The starting design was a 74-residue minibinder directed against acetyl xylan esterase A from Lentisphaera araneosa.

Target sequence: MSVSVIAEDKTDKPVHLFVLSGQSNMARMNPKTGFIPEAENLFKDEKIVYIKKSMGSQYIHRWLPEWDEIAKSKGLEENHRKKILRDGKVLYYQPILDQYKELLKKYPKPASVTFCWMQGESDAQGRVSVAYKDSLKLLISNFRRDLKRPDMNVVIGRIADYALDKKECVKIRRVQIEIANEDPHGAWVDTDDLNNIEVNGVLKNDIHYSKKGYVVLGQRFARQAHALITGKEPAKDGRP

Starting binder: MKVDKTEELTDKELEILKEMLEINKEERGSTELIFSYGDLKREAGEFSEEDLDLDSIIYKAVLEGDEIFIERIN

Predicted structure:
């Protein structure tokens, strides 16, 4: 009787790098409560690293220097575009690139890069939804180019159902699903069960989520990303 | 809570501002936040098409312990 011991090839563990970005519902999502524990459970012996860059109430143009050109091409009026742009500064793109470069010094060949995006409420509120699809698609493309990761995954959070009586909110929600489904490395996360907040003894669909809702948001980002990274089908209902 | 020039903010807006300041402290290590009134309206879910000009009203808020100090800086 022979006993075979399969020799384990000791190699550097795969590193999975996440870019967590967006507005208030990303800012309010503490990665340590749901995202990181879930990612560590799913990836087991593999390393999780992340960049988080978020700021409440920000329009997508704060990540996207090309926004005004897109908005103009969609017929948005000049005075309206100027009010959205205000100082015109792009604030949240280059800092992500800079942090990525720093992480590459420690982890020069990440096994995966995933962009997790939770943003769109401001663009609905500012009535610029007509520009949103092309803007988010270009932002994803810009990151794939500048991170030199044409295989970058994207997981898009669908903004919650706090304003379904507003056509701008409905449009952004539809666009988010379209982008995720049309991208071969795309998935999305539903949030309509995360924003039920008690107000005067009555549950309301709020623009922000419950504390438990942010834990689940992080878990869903991790689960959809894991499916994309491992070549499995992401949950089609955004509720993995 | 010490509030200057905030008699125009609703109770919800003040609650949201406190949350914005706590997040800012947690993520950026700063007790100071510069934001527009439009930012606050959007965070509170109160922003409408009539509010685009509120982004021209710029506040600075400071969180000291549980107290909030706010002033318009433009």
């Amino acid at each position: 009787m022979s006993v075979s011991v399969i020799a384990e090839d000791k190699t550097d563990k795969p590193v999975h790098l996440f870019v967590l970005s967006g507005q208030s519902n990303m800012a309010r999502m503490n990665p340590k409560t749901g995202f990181i524990p879930e990612a560590e459970n799913l990836f087991k012996d593999e390393k999780i690293v992340y960049i988080k860059k978020s700021m409440g109430s920000q329009y997508i143009h704060r990540w996207l220097p090309e926004w005004d050109e897109i908005a103009k091409s969609k017929g948005l009026e000049e005075n309206h575009r100027k009010k959205i742009l205000r100082d015109g500064k792009v604030l949240y793109y280059q800092p992500i690139l800079d942090q990525y470069k720093e992480l590459l010094k420690k982890y020069p060949k990440p096994a995966s890069v995933t962009f997790c995006w939770m943003q769109g409420e401001s663009d609905a509120q500012g009535r610029v939804s007509v520009a949103y699809k092309d803007s988010l698609k270009l932002l994803i493309s810009n990151f794939r180019r500048d991170l030199k990761r044409p295989d970058m995954n994207v997981v898009i959070g669908r903004i919650a159902d706090y304003a379904l009586d507003k056509k701008e909110c409905v449009k952004i929600r539809r666009v988010q699903i379209e982008i995720a489904n049309e991208d071969p490395h795309g998935a999305w996360v539903d949030t309509d069960d995360l924003n039920n907040i008690e107000v005067n003894g009555v549950l309301k669909n709020d623009i922000h989520y419950s504390k438990k809702g942010y834990v689940v948001l992080g878990q869903r980002f991790a689960r959809q990303a894991h499916a994309l990274i491992t070549g499995k089908e992401p949950a089609k209902d955004g509720r993995p | 809570m010490k509030v200057d020039k905030t008699e125009e903010l609703t109770d919800k807006e003040l609650e949201i501002l406190k949350e914005m300041l706590e997040i800012n402290k947690e993520e950026r290590g700063s007790t100071e936040l510069i934001f527009s009134y439009g930012d606050l309206k959007r965070e509170a879910g109160e922003f409408s098409e009539e509010d685009l000009d509120l982004d021209s009203i710029i506040y600075k808020a400071v969180l000291e312990g549980d107290e909030i100090f706010i002033e318009r800086i433009n």

The binder rested on the target through three helices. The first lay against target Arg28 and the strand from Lys52 to Met55. The second placed binder Asp39, Arg42 and Glu43 around the target loop containing Ser57, and the third reached target His80, Lys83, Arg86 and Arg127.

All structures here were modeled, and the effects on binding are estimates that no experiment has tested. Each mutant was made from, and compared with, the best design so far, called the template.

## Mutant 1

Binder Glu49 to Gly was combined with Leu52 to Glu, both in helix 3. Glu49 had formed a salt bridge with target Arg127, and Leu52 had packed against target His80 and Lys83. The pair was predicted to be very harmful, and no reliable binding arrangement emerged. Either lost interaction could be responsible, as could glycine's tendency to loosen helices.

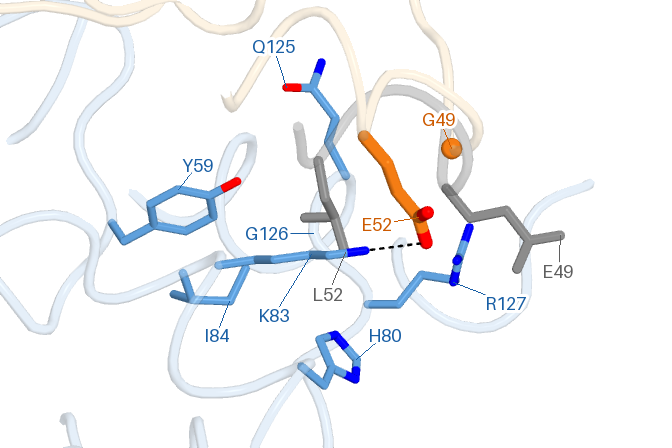
Glu49 to Gly and Leu52 to Glu near target His80, Lys83 and Arg127, with old side chains gray, new ones orange and target residues blue. Here and below, any dashes link polar atoms that lie close in one sampled model; a bond that most other predictions lack is treated as absent in the text.

## Mutant 2

Binder Phe47, a loop residue resting on target Gln125, was changed to Trp. Predicted affinity decreased sharply. The binder shifted, the tryptophan found no stable partner, and binder Arg42 lost several contacts. The larger ring probably could not fit where phenylalanine had.

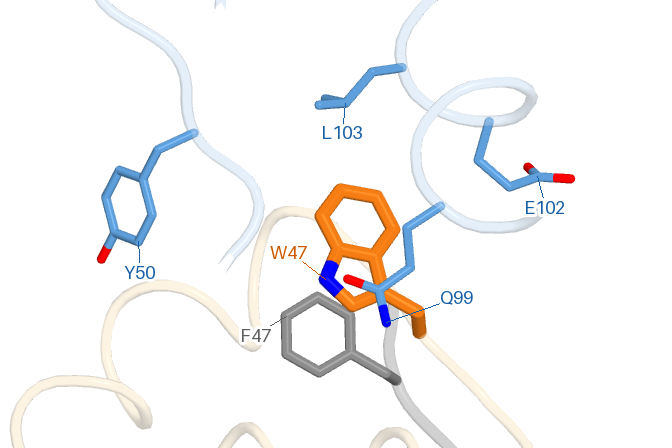
Phe47 to Trp, with the old binder laid onto the new pose and target Tyr50, Gln99, Glu102 and Leu103 drawn.

## Mutant 3

The binder replacements were Arg42 to Ser in helix 2 and Ser56 to Tyr in helix 3. Arg42 had hydrogen-bonded to target Ser57, Tyr59 and Gln125 and packed against Ser122, whereas Ser56 had no lasting contact. The combination was predicted to be strongly deleterious, leaving the binder's placement uncertain. Losing the arginine's reach is a plausible cause, although the tyrosine may have contributed.

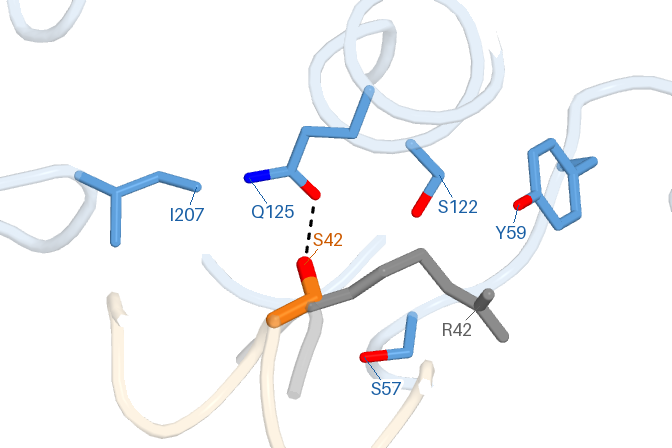
Arg42 to Ser beside target Ser57, Tyr59, Ser122 and Gln125.

## Mutant 4

Binder Ile16 to Val, in helix 1, accompanied Leu52 to Glu. Ile16 had only grazed target Arg28 and His208, while Leu52 lay on target His80 and Lys83. A large decrease in predicted affinity followed. Glu52 formed a salt bridge with target Lys83, but binder Glu19 lost its own with target Arg28, and binder Arg42 lost contacts. An exposed charge pair may be a poor exchange for nonpolar packing, though the valine's effect was not separated.

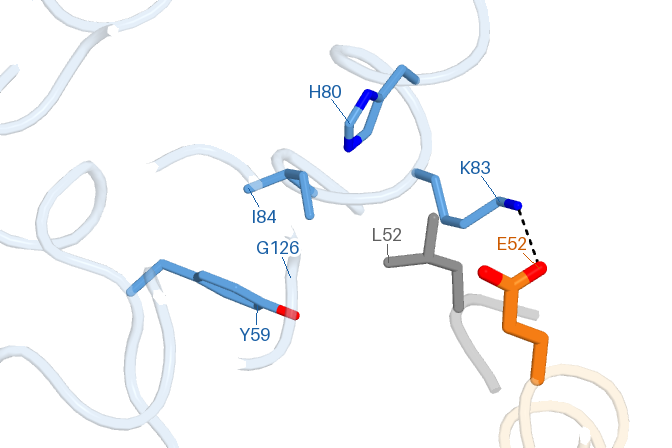
Leu52 to Glu near target His80, Lys83 and Ile84.

## Mutant 5

Binder Glu43, in helix 2, was changed to Ser. It had formed a salt bridge with target Arg28 and hydrogen bonds with target Ser57 and His208. This replacement was predicted to be very harmful, and the complex could not be modeled with confidence. Serine perhaps filled too little of the site to hold this template in place.

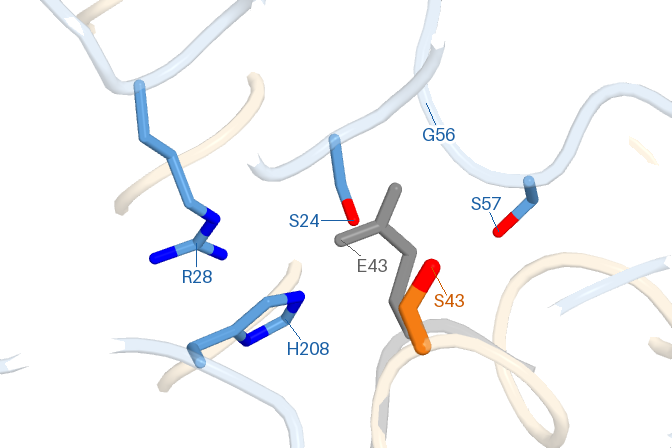
Glu43 to Ser, laid onto the earlier pose, near target Arg28, Ser57 and His208.

## Mutant 6

Binder Ile23 to Gln was paired with Leu52 to Met. Ile23, in helix 1, had packed on target Arg28, and Leu52 on target His80 and Lys83. Predicted affinity decreased greatly, with no dependable docking arrangement. Both positions exchanged branched hydrocarbon for more flexible side chains, which may have weakened the packing.

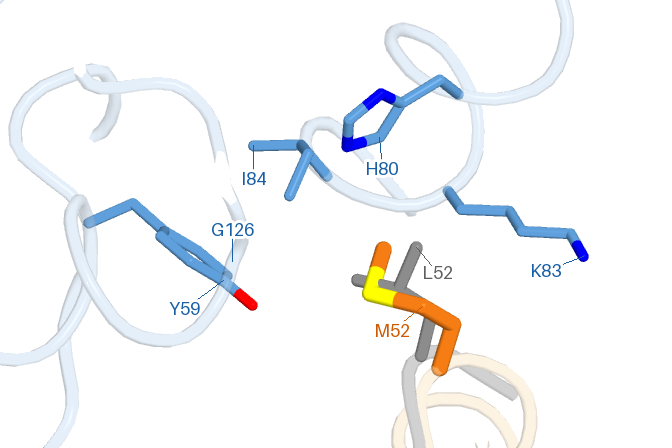
Leu52 to Met, laid onto the earlier pose, near target His80, Lys83 and Ile84.

## Mutant 7

Binder Arg42 to Asn altered the residue spanning target Ser57, Tyr59, Ser122 and Gln125. The change was predicted to be severely deleterious, and the binder had no well-defined position. Asparagine can form hydrogen bonds but, like serine, is uncharged and probably too short to join these partners.

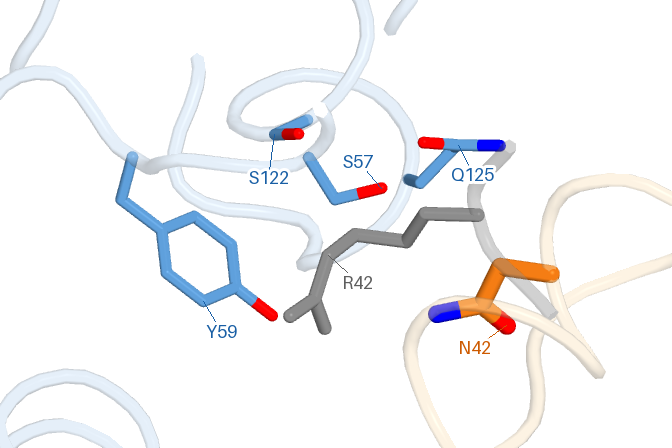
Arg42 to Asn, laid onto the earlier pose, among target Ser57, Tyr59, Ser122 and Gln125.

## Mutant 8

Binder Ile23, which lay against target Arg28, was changed to Thr. Predicted affinity decreased steeply, and no convincing complex formed. Threonine retains isoleucine's branching but is smaller and polar. Together with the glutamine mutant, this suggested a need for nonpolar surface here.

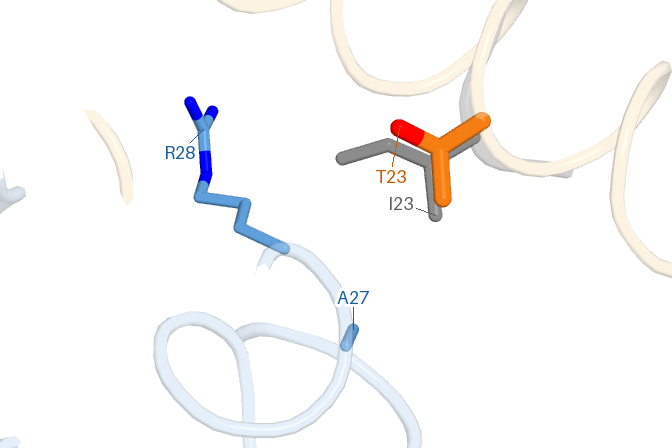
Ile23 to Thr, laid onto the earlier pose, beside target Ala27 and Arg28.

## Mutant 9

Binder Phe35 to Val, in strand 1, came with Asp55 to Glu, in helix 3. Phe35 had no persistent target contact, and Asp55 had rested on target Arg86. The pair was predicted to be beneficial and became the template.

Glu55 packed against and hydrogen-bonded to target Tyr59, presumably helped by its extra methylene, while Val35 only brushed target Arg86. Binder Met20 and Asn24 settled onto target Met55, although binder Glu49 lost its salt bridge. Neither replacement could be credited alone.

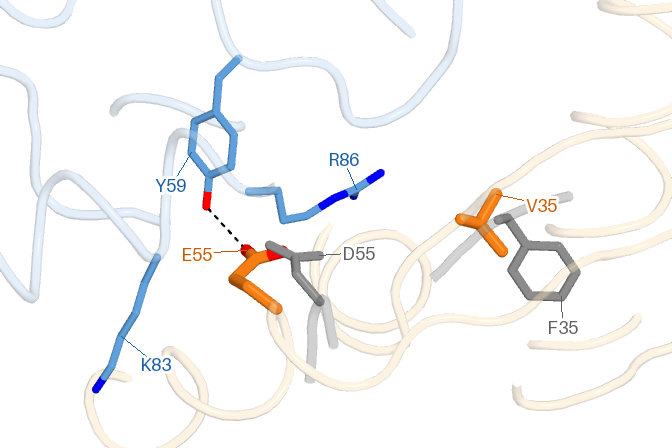
Asp55 to Glu and Phe35 to Val near target Tyr59, Lys83 and Arg86.

## Mutant 10

Binder Met20 to Phe, in helix 1, was combined with Ser48 to Glu, in a loop. Met20 had packed on target Met55, and Ser48 had scarcely reached target Arg127. Predicted affinity increased, and both replacements were carried forward. Phe20 covered target Met55 and Gly56, while Glu48 formed a salt bridge with target Lys166. The broad ring, the complementary charge or both could explain the gain.

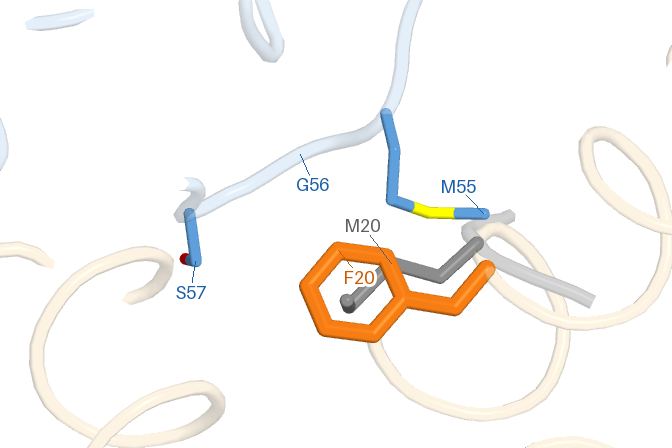
Met20 to Phe against target Met55, Gly56 and Ser57.

## Mutant 11

Binder Asp39 to Tyr was made alongside Leu52 to Ile. In this template, Asp39 contacted target Ser57 and formed a salt bridge with target Arg86, while Leu52 still lay on target His80 and Lys83. The mutant was predicted to be harmful. Tyr39 spread over target Met55 to Ser57, and Ile52 added target Ile84. However, the Arg86 salt bridge disappeared and binder Phe20 left target Met55, losses that may have outweighed the new packing.

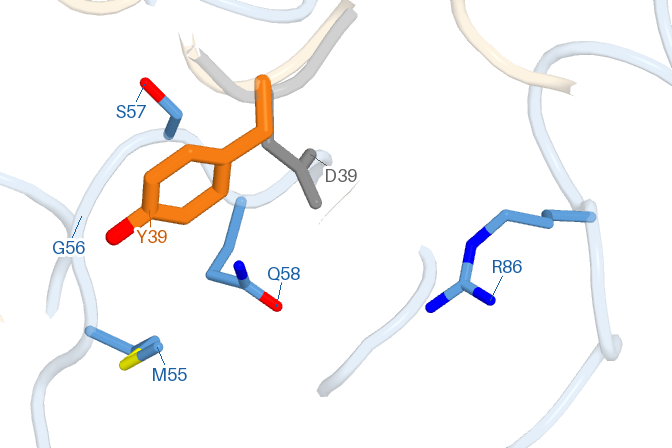
Asp39 to Tyr near target Met55, Gly56, Ser57 and Arg86.

## Mutant 12

The binder replacements were Glu43 to Arg and Glu48 to Asp. The glutamates had formed salt bridges with target Arg28 and Lys166, respectively. Together the changes were predicted to be strongly deleterious, and no trustworthy arrangement was found. Arg43 would bring bulk and positive charge near target Arg28, while the shorter Asp48 might fail to reach its lysine.

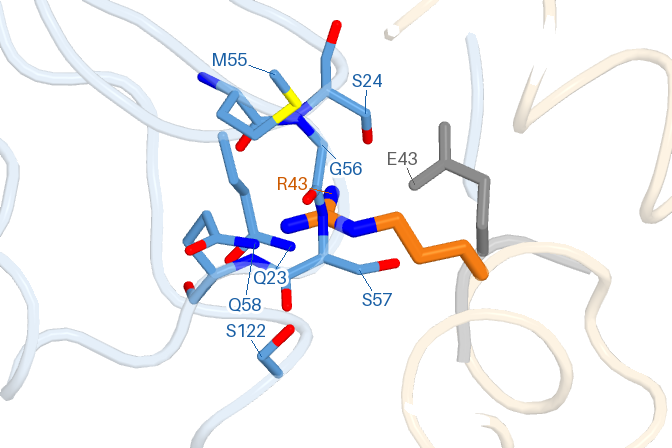
Glu43 to Arg, laid onto the earlier pose, near target Ser24, Gly56 and Ser57.

## Mutant 13

Binder Arg28, in helix 1, was changed to Met. It had hydrogen-bonded to the backbone of target Ser54. The replacement was predicted to be helpful, and this mutant became the template. Met28 packed against target Tyr92 and Pro95, and the backbone of binder Ile34 gained a hydrogen bond to target Arg86. A flexible nonpolar chain apparently suited the two target rings better than a charged one.

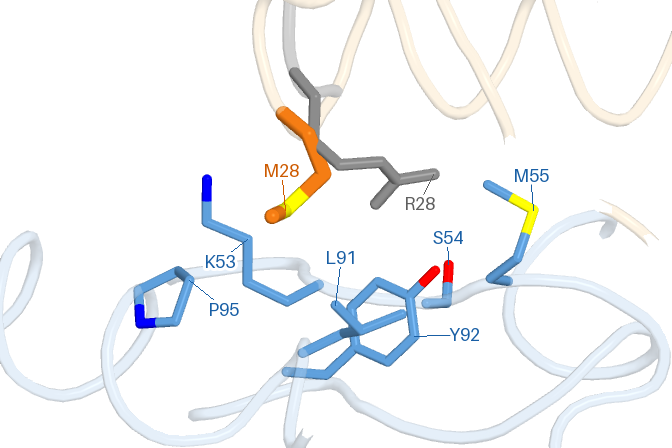
Arg28 to Met near target Ser54, Tyr92 and Pro95.

## Mutant 14

Binder Ile23 to Leu was paired with Glu43 to Leu. Ile23 now lay on target Ala27 and Met55, and Glu43 linked target Arg28, Ser57 and His208. Predicted affinity decreased markedly. Leu23 traded target Met55 for Arg28, Leu43 packed on target Gly56 and Ser57, and binder Arg42 lost hydrogen bonds. Leucine's inability to form side-chain hydrogen bonds at position 43 may explain this, but the altered shape at 23 could also matter.

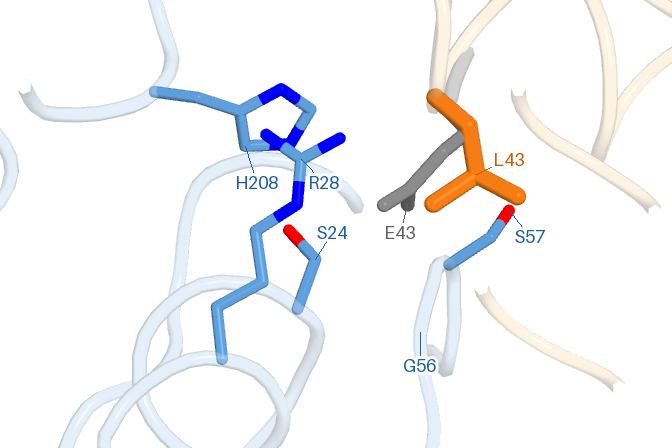
Glu43 to Leu among target Arg28, Gly56, Ser57 and His208.

## Mutant 15

Binder Met28 to Asn accompanied Glu43 to Arg. Met28 had covered target Tyr92 and Pro95, and Glu43 had engaged target Arg28, Ser57 and His208. The combination was predicted to be very harmful, with the binder's position unresolved. It probably sacrificed nonpolar packing while again crowding a polar site with positive charge.

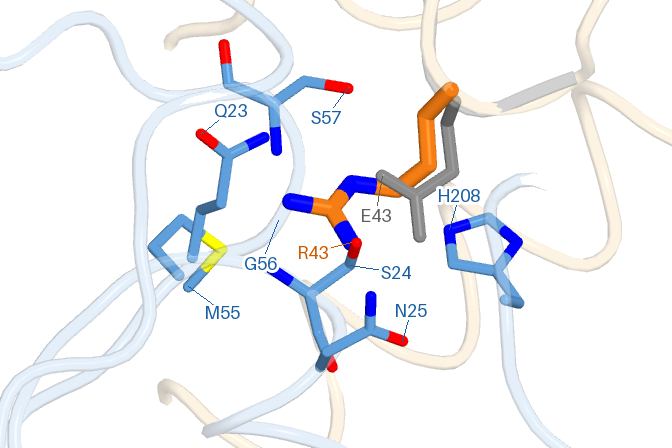
Glu43 to Arg, laid onto the earlier pose, near target Ser24, Ser57 and His208.

## Mutant 16

Binder Glu27 to Ala, in helix 1, came with Gly45 to Asp, in a loop. Glu27 had formed a salt bridge with target Lys52 and hydrogen bonds with target Lys53 and Ser54, while Gly45 lightly touched target Gln125. The pair was predicted to be roughly neutral, so the template was retained. Ala27 kept only the backbone bond to target Lys53, and Asp45 packed on target Tyr162 and Ile207. Either the glutamate side chain contributed little or the new packing offset its loss.

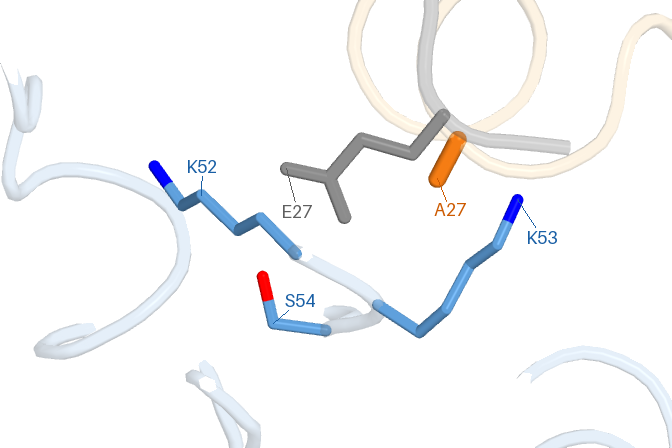
Glu27 to Ala beside target Lys52, Lys53 and Ser54.

## Mutant 17

Binder Glu43, the partner of target Arg28, Ser57 and His208, was changed to Thr. The replacement was predicted to be harmless but offered no clear gain, and it was not adopted. Thr43 lost the salt bridge yet still hydrogen-bonded to target Ser57 and packed on His208, suggesting that the charge was dispensable here. Serine's poorer result might reflect its missing methyl group or the earlier template in which it was tried.

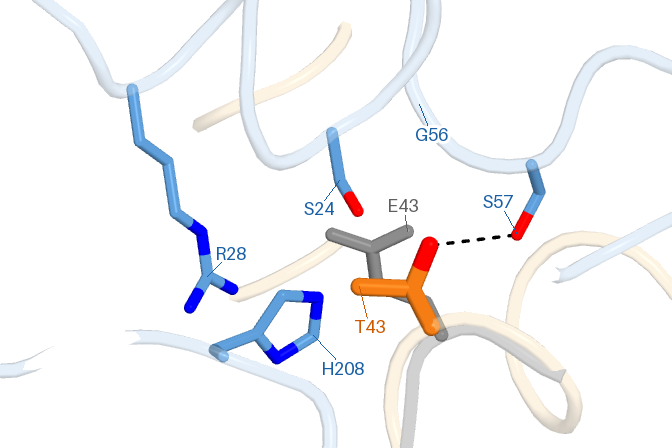
Glu43 to Thr near target Arg28, Ser57 and His208.

## Mutant 18

Binder Asp39 to Thr was combined with Glu43 to Leu. Both original residues had contacted target Ser57, and they had formed salt bridges with target Arg86 and Arg28, respectively. Predicted affinity decreased drastically, and no credible complex remained. Removing both carboxylates probably left helix 2 with too little polar attachment.

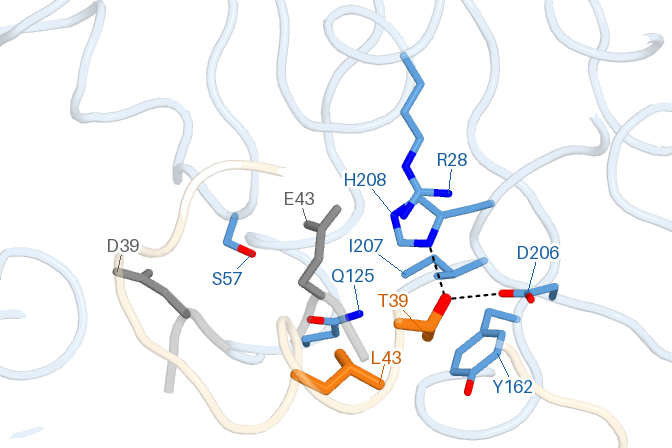
Glu43 to Leu and Asp39 to Thr near target Arg28, Ser57 and His208.

## What the target favored

The best design was mutant 13, which carried Met20 to Phe, Arg28 to Met, Phe35 to Val, Ser48 to Glu and Asp55 to Glu. Its interface was modeled with confidence, and its predicted affinity was far above that of the starting design.

Final binder: MKVDKTEELTDKELEILKEFLEINKEEMGSTELIVSYGDLKREAGEFEEEDLDLESIIYKAVLEGDEIFIERIN

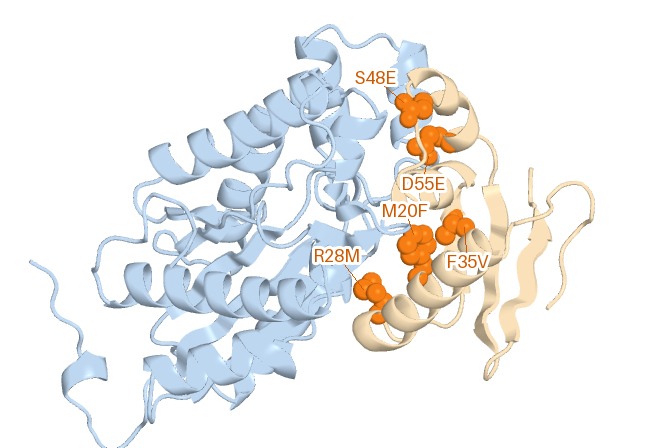
The final complex, with the target pale blue, the binder pale orange and side chains that differ from the start shown as orange spheres.

The predictions favored a polar center around target Ser57, with a long arginine at binder position 42 and a hydrogen-bonding glutamate or threonine at 43. Nonpolar packing flanked it: binder Phe20 and Ile23 on target Met55, binder Met28 on target Tyr92 and Pro95, and binder Phe47 on target Gln125. Of the accepted replacements, only Met28 was tested alone.

On evidence from paired replacements, the predictions also favored leucine at binder position 52 and acidic side chains at 39, 48 and 55, facing target Arg86, Lys166 and Tyr59, respectively. They argued against shortening binder Arg42, making Ile23 polar, enlarging Phe47 to tryptophan or placing serine at 43. Arginine and leucine at 43 also appeared only in mutants predicted to bind much more weakly. New contacts were not enough in themselves, and were best judged by whether the polar center and its flanking packing survived.